# Fitting a minibinder to an IS200-like transposase

We start with a 93-residue minibinder that lays its strands and loops against the helices and tail of a bacterial transposase IS200-like domain-containing protein.

Target sequence: MAQTFTNLLTHVVFGTKERASSIQPEWKPDLLAYLGGIIRELDGKAVAINGTDDHVHMLLWMPPTRSISETLRVLKTNSSRWVNQERGRKQTFGWQAGYGAFSVSHSNAAAVVRYIRGQEKHHQRVSFQEEFVAFLRKNGVGYDERYIWE

Starting binder: SMKALKLHVDGKTYYLFAGRFKDDGELVYYFAEQDPKGILLPPKEAYDVKTDEENRTLTAVLANERTGEFTEMILTLSPEDFERAKAFLKEVQ

Predicted structure:
């Protein structure tokens, strides 16, 4: 039989419904582990998984027989059910429809992994952004306040 | 403290910024084009920032923080700007 060879890495991003800050620090590690488990059940590899209080980033390798859209559907459906069952009787947690998905070359994989792992530094990034803007003002570099962190 | 390198390539102006996070001192870079009116376009966090002696290039992998897309940046520099870039990276690292 012919062998199908693929080496496809995909960076996926998806967020909570209405961007709610609903992923709490106390159970975020369990959520990320659960998502990793789903990827393994689908015969994929999660090279990196991280997130904030309102979205998740993953760098994935999936076998050529698994579409990214199907993978995201399984991830979202099973993880939202798990969160709602584990966190109480109310089913208030949900994911926003849609996702970002971007191919990643192997030469860029390390940069994407570092970016994903740095998601837990959200507080440090906000402080750095304020310092960055102060630096621009001090040095007379013009910027558009509404769009600089677009 | 934060530092910046201003570069001119093919009639465009670019900035490479370098700073460190306060909690752990980790080095971080941002890269941006400045438009002709002097307004900085949205900066992108830059990864794998390095110079290549053979081609006199400054290269990086840029993150679009809004979309999560990563793109490659390659700037071929004049000999003078290339030496400035090398010195800048040595200084901030």
């Amino acid at each position: 039989m012919a062998q199908t060879f693929t080496n496809l890495l995909t960076h996926v991003v998806f967020g909570t419904k209405e961007r709610a800050s609903s992923i709490q620090p106390e159970w975020k590690p369990d959520l990320l582990a659960y998502l990793g488990g789903i990827i393994r059940e689908l015969d994929g590899k999660a090279v990196a998984i991280n997130g904030t209080d309102d979205h998740v980033h993953m760098l994935l390798w999936m076998p050529p027989t698994r579409s990214i859209s199907e993978t995201l559907r399984v991830l979202k459906t099973n993880s939202s059910r798990w969160v709602n069952q584990e966190r109480g009787r109310k089913q208030t947690f949900g994911w926003q429809a849609g996702y970002g998905a971007f191919s990643v070359s192997h030469s860029n994989a390390a940069a994407v992994v570092r970016y994903i792992r740095g998601q837990e530094k959200h507080h440090q990034r906000v402080s750095f952004q304020e310092e960055f803007v102060a630096f621009l003002r001090k040095n007379g570099v013009g910027y558009d306040e509404r769009y600089i962190w677009e | 403290s934060m530092k910046a390198l201003k570069l001119h390539v093919d009639g465009k102006t670019y900035y490479l910024f370098a700073g460190r996070f306060k909690d752990d001192g980790e080095l971080v870079y941002y890269f941006a084009e400045q438009d002709p009116k002097g307004i900085l376009l949205p900066p992108k966090e830059a990864y794998d920032v390095k110079t290549d002696e053979e081609n006199r290039t400054l290269t990086a992998v840029l993150a679009n923080e809004r979309t999560g897309e990563f793109t490659e940046m390659i700037l071929t520099l004049s000999p003078e700007d290339f030496e400035r870039a090398k010195a800048f990276l040595k200084e901030v690292q």

Binder residues M2, F17, Y30, L40 and P43 gather around a hydrophobic patch formed by the target's F128, F132, F135, L136 and W149. Further along, the binder's Y47, V61 and F70 face the target helix that carries N108, A111 and Y115, while acidic binder side chains pair with the target's K121 and R125.

Every structure here is predicted, and every change in binding is calculated from such structures, not measured. Each step makes substitutions in the best design so far, the incumbent, and is compared with it.

## Binder position 43 and strands 6 and 7

Step 1 combines P43F, Y47N, T57S and F70Q. The binder's P43 nestles against target F132, I148 and W149. Y47 covers target A111, R114 and Y115, F70 meets target V112 and Y115, and T57 has no lasting contact.

The calculation strongly disfavors this set. It cannot place the variant with confidence, so we have no new contacts to read. Crowding at position 43 and the loss of aromatic cover on the target helix are both plausible causes.

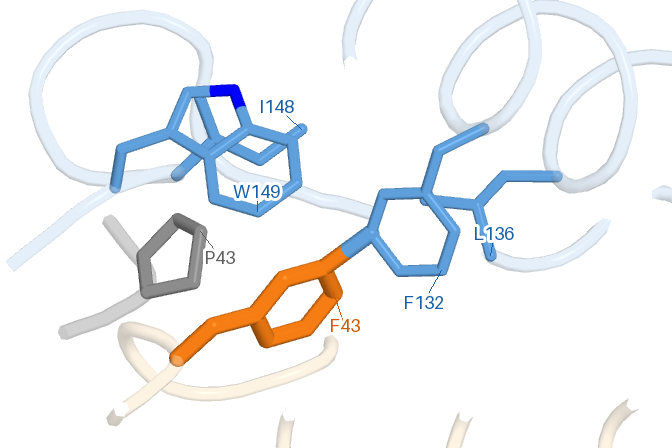
P43F beside target F132, L136, I148 and W149, with the old side chain gray, the new one orange and the target residues blue. The close-ups each come from a single predicted structure, whose polar contacts are dashed; the text goes by what most predictions agree on, which may be fewer bonds.

Step 2 brings V28I and V61S. On binder strand 3, V28 touches target F128; on strand 6, V61 rests against target N108 and A111.

The modelled interaction gets stronger, and this becomes the incumbent. I28 still meets target F128, and S61 hydrogen-bonds to target N108. The binder's Y30 also reaches target F132, and F70 reaches target A111. Fuller packing from isoleucine and a polar partner for the asparagine may both contribute.

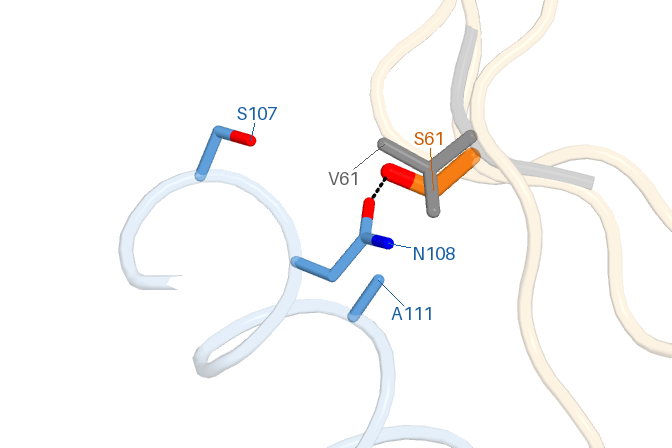
V61S with target S107, N108 and A111.

In step 3 we have I39S, T67V, G68W and T71N. The binder's I39 lies on target G142 and Y143, and the G68 backbone hydrogen-bonds to target H11. T67 grazes target V13 and F102, as T71 does target N108.

Together they are predicted to impair binding severely. V67 contacts target V13, H55, H57 and Y115, and W68 lies on target V13 and F102. But the hydrogen bonds to target H11 and N108 disappear, and S39 hardly reaches the tail. The new packing apparently fails to repay those losses.

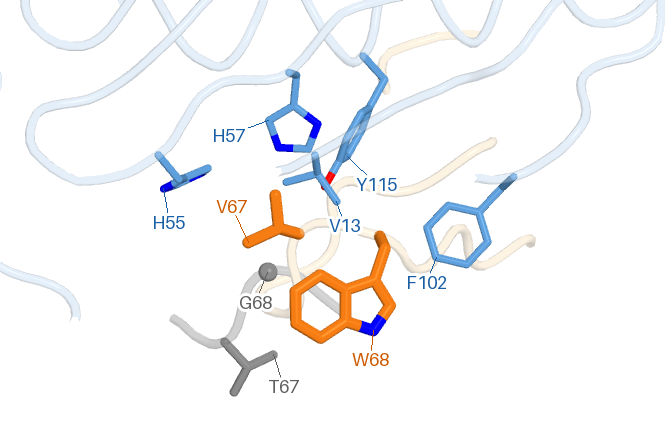
G68W and T67V among target V13, H55, H57, F102 and Y115, with the old binder laid onto the new pose.

Step 4 pairs P43D with E72V. Recall that the proline sits against target F132, I148 and W149; E72 only brushes target S107 and N108.

This pair is heavily disfavored by the calculation, and no reliable arrangement emerges. Putting a carboxylate among hydrophobic groups is the likelier problem, although the valine is not tested separately.

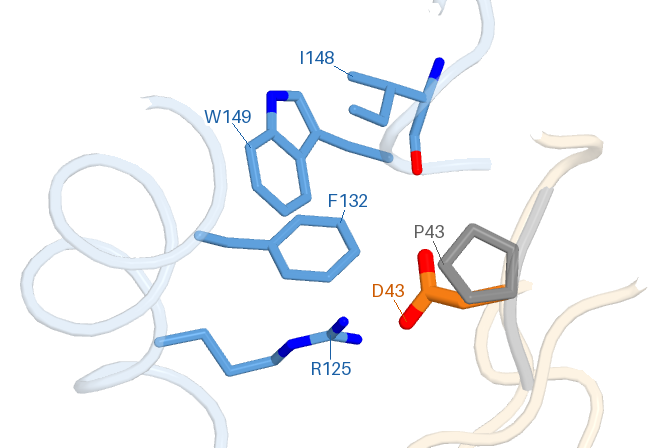
P43D with target R125, F132, I148 and W149.

## Aromatic rings against the target helices

Step 5 makes F21Y, Q34E, P42K and S61V. The binder's F21 leans on target Q124, R125 and F128, and Q34 skims target V141. P42 touches target E150, while S61 hydrogen-bonds to target N108.

Here the modelled interaction gets weaker. Y21 trades target R125 for K121, K42 stays by target E150, and E34 finds no steady partner. V61 packs where serine made a hydrogen bond, and F70 loses target A111, which may account for part of the decline.

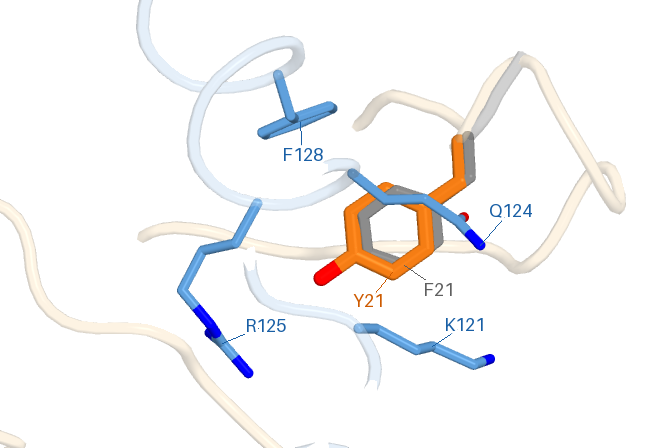
F21Y beside target K121, Q124, R125 and F128.

Step 6 takes just Y47N and F70Q. Between them, the incumbent's rings cover target A111, V112, R114 and Y115.

Predicted binding is greatly impaired, and the binder has no dependable placement. So this pair from step 1 is damaging even with P43 intact. The helix probably needs nonpolar cover that amides cannot supply, though we cannot say which ring matters more.

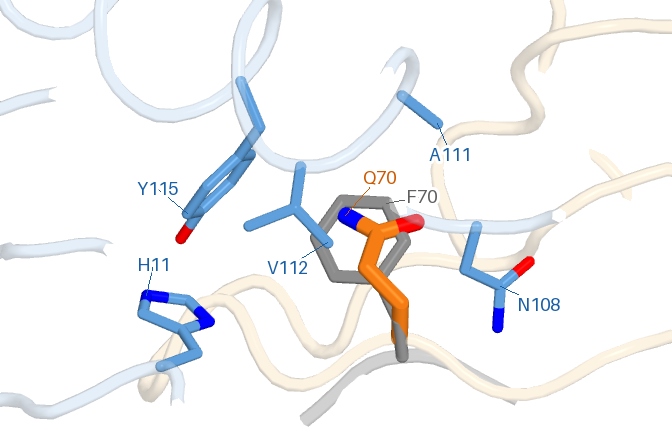
F70Q with target H11, N108, A111, V112 and Y115, the variant laid onto the earlier design's pose.

## The loop beside target G142

Step 7 introduces L40N and F70N. The binder's L40 tucks against target F132, L136 and V141, and its backbone hydrogen-bonds to that of target G142. F70 lies across target A111, V112 and Y115.

The calculation disfavors the variant by a wide margin and leaves its position uncertain. A reasonable reading is that asparagine is costly to pull out of water onto either hydrophobic surface.

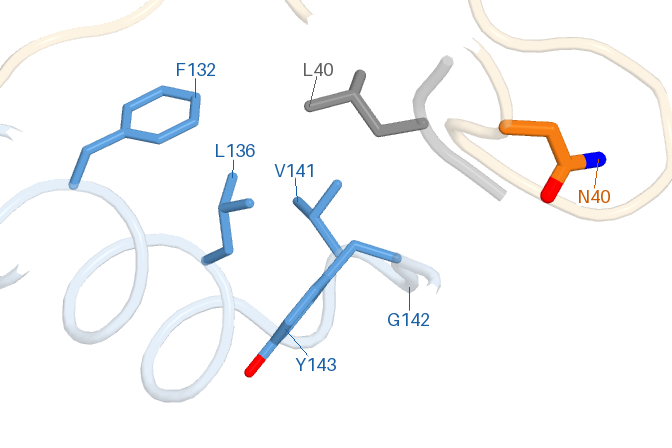
L40N with target F132, L136, V141, G142 and Y143, the variant laid onto the earlier design's pose.

Step 8 replaces the same tucked-in leucine through L40H and adds Y15L, where the binder's tyrosine just reaches target V141.

The modelled interaction becomes far weaker. H40 keeps no steady contact, not even the backbone hydrogen bond, and L15 merely grazes target L136. Despite gains elsewhere, the binder's M2 loses target F132 and F135, and F17 loses target L136. This suggests that leucine helps seat the surrounding patch in a way the more polar histidine cannot.

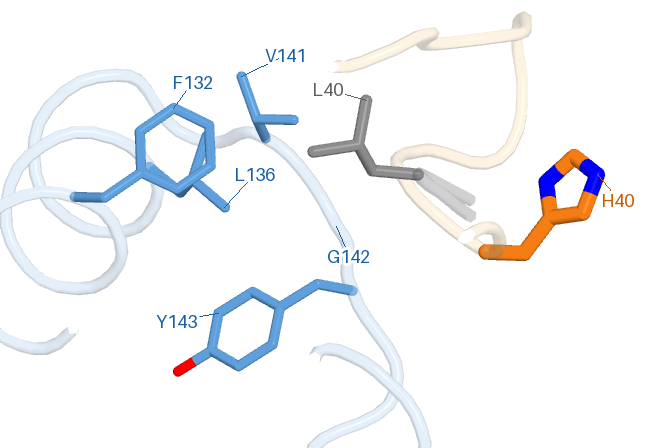
L40H beside target F132, L136, V141, G142 and Y143.

For step 9, consider I39K with S61V. The isoleucine rests on target G142 and Y143, and the serine bonds to target N108.

These substitutions are predicted to impair binding. K39 keeps target G142 but not Y143, V61 cannot make the serine's hydrogen bond, and F70 again loses target A111. Either site could be responsible.

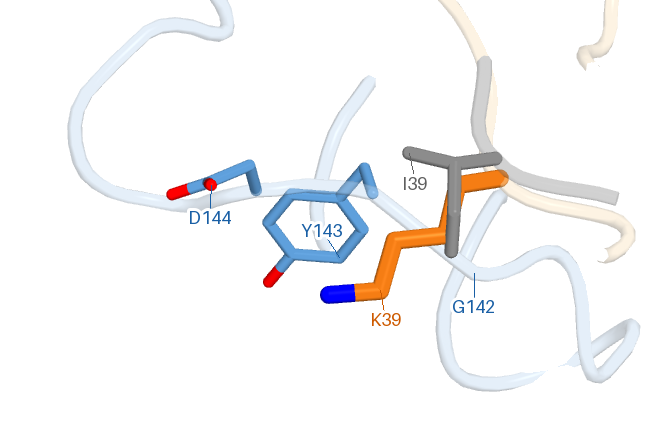
I39K with target G142, Y143 and D144.

## Facing target F128, R125 and N108

Step 10 is I28F with G38P. The binder's I28 presses on target F128, while G38 lies at the fringe of target G142.

The result is strongly disfavored by the calculation. Both new residues keep those partners, but the binder's F21 loses target Q124 and Y30 loses target F132. The larger ring may displace its neighbors, or proline may strain the loop.

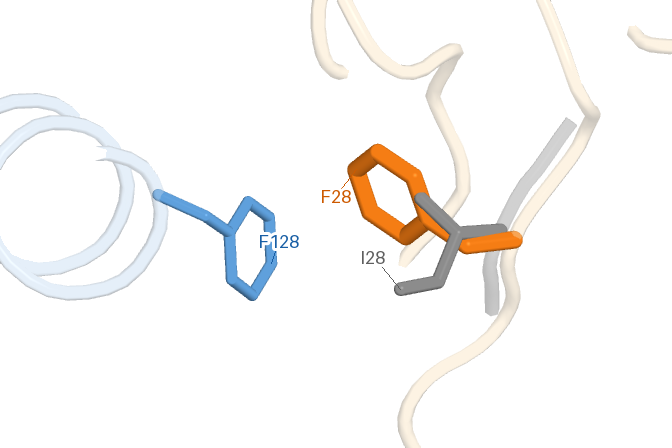
I28F beside target F128.

Step 11 changes charges with S1E and E45R. The binder's S1 has no regular partner, and E45 forms a salt bridge with target R125.

The calculation favors this pair, and both pass into the incumbent. Yet E1 makes no steady contact, and R45 gives up the bridge, scarcely touching target R125. The contacts do not explain this gain.

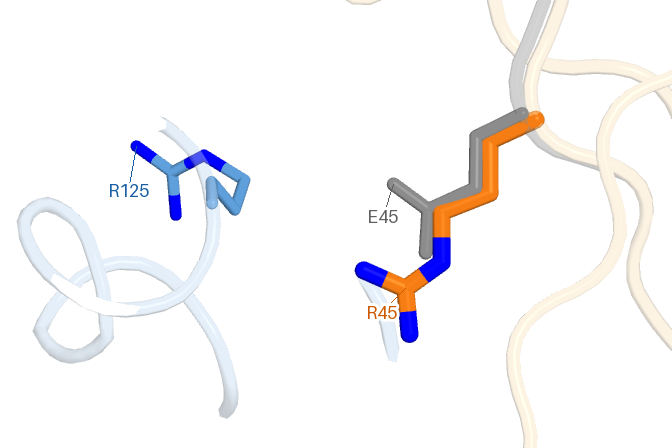
E45R beside target R125.

Step 12 applies I28V and S61V, restoring the starting valines where isoleucine meets target F128 and serine bonds to target N108.

The modelled interaction weakens. The valines still touch those residues, but the hydrogen bond goes, Y30 loses target F132, and A63 loses target Y115. This mirrors step 2 and supports I28 and S61 as a pair, probably through combined packing and hydrogen bonding.

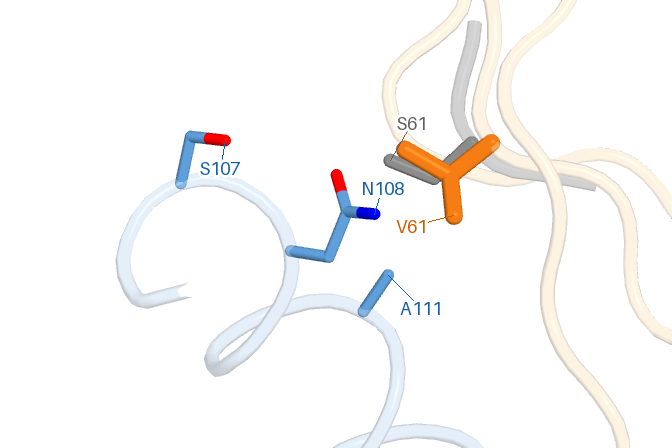
S61V with target S107, N108 and A111.

## Along binder strand 7

Step 13 joins P42L to F70L. In this incumbent, P42 lightly touches target Y147, I148 and E150, and F70 covers target A111, V112 and Y115.

A large impairment of binding is predicted. L70 keeps the ring's partners and L42 settles against target E150, but the binder's L40 loses target F132 and P43 loses target W149. Removing a proline may loosen that loop; leucine may also fit the helix less well.

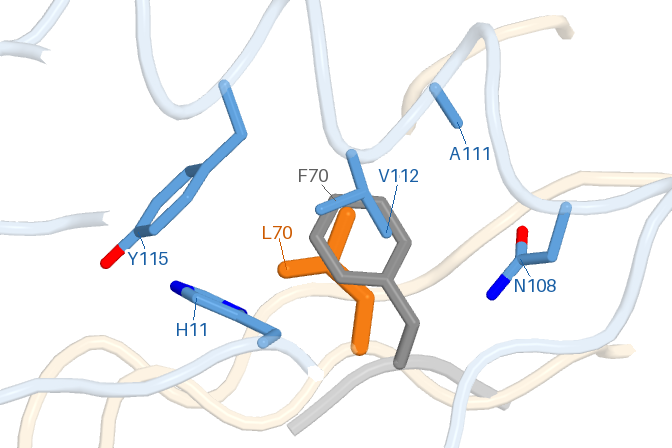
F70L among target H11, N108, A111, V112 and Y115.

Step 14 shortens side chains through I28T and E69D. The binder's I28 contacts target F128, and E69 lies against target F102.

The modelled interaction gets much weaker. Both contacts survive, while M2 loses target E131 and A63 loses target Y115. Smaller, more polar threonine may suit the target's F128 poorly, but these modest shifts hardly explain so large a drop.

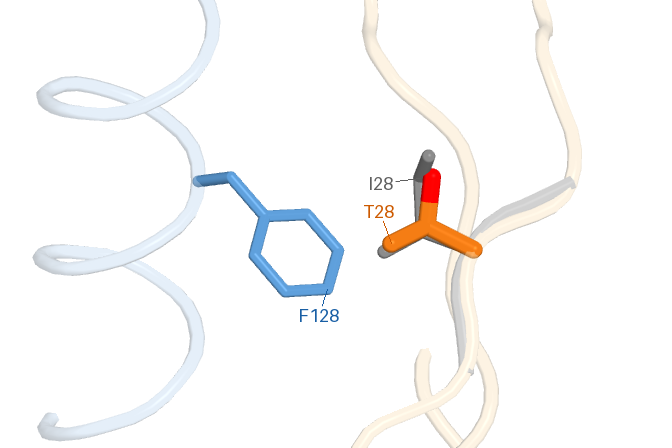
I28T beside target F128.

Step 15 combines R45E, E65L, F70M and I74V. The binder's R45 grazes target R125, and the E65 backbone hydrogen-bonds to target Y115. F70 spans target A111, V112 and Y115, while I74 has no stable contact.

The set is predicted to improve binding and becomes the incumbent. E45 regains its salt bridge, L65 reaches target W149, and M70 lies along target N108, A111 and V112. V74 remains unengaged. The binder's Y30 also gains a hydrogen bond to target Q129, and T67 meets target F102. Leucine against tryptophan and a flexible methionine against the helix are plausible benefits, but no substitution can take the credit alone.

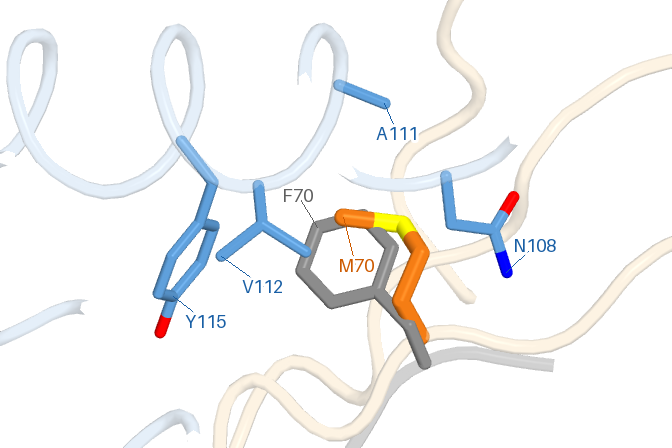
F70M with target N108, A111, V112 and Y115.

## The interface as a whole

The step 15 design is the best overall, with predicted binding far stronger than at the start. It carries S1E, V28I, V61S, E65L, F70M and I74V.

Final binder: EMKALKLHVDGKTYYLFAGRFKDDGELIYYFAEQDPKGILLPPKEAYDVKTDEENRTLTASLANLRTGEMTEMVLTLSPEDFERAKAFLKEVQ

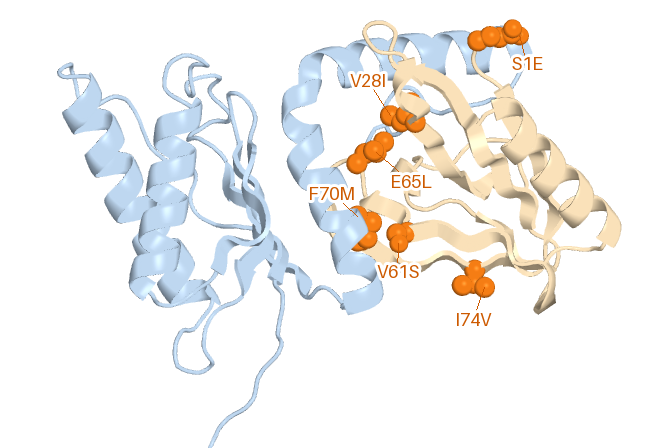
The final complex, with the target pale blue, the binder pale orange and the side chains that differ from the start as orange spheres.

So what does this target want? Because substitutions always come in groups, the lessons for single positions are inferences. The predictions favor hydrophobic cover over target F128, F132, L136 and W149: leucine at binder position 40, proline at 43 and isoleucine at 28, supported by M2, F17, Y30 and L65. Against the target helix bearing N108 and Y115, they favor designs with tyrosine at 47, methionine or phenylalanine at 70, and a small hydrogen-bonding serine at 61. Charge at binder position 45 is less settled, since both signs appear in favored steps.

The calculation disfavors designs that put polar side chains at binder positions 28, 39, 40, 43 or 70, or bulky rings at 28, 43 or 68. Nor is hydrophobicity enough, as the variant with leucines at 42 and 70 shows. The predictions favor nonpolar side chains that fit without unseating their neighbors, with polar partners where the target itself is polar.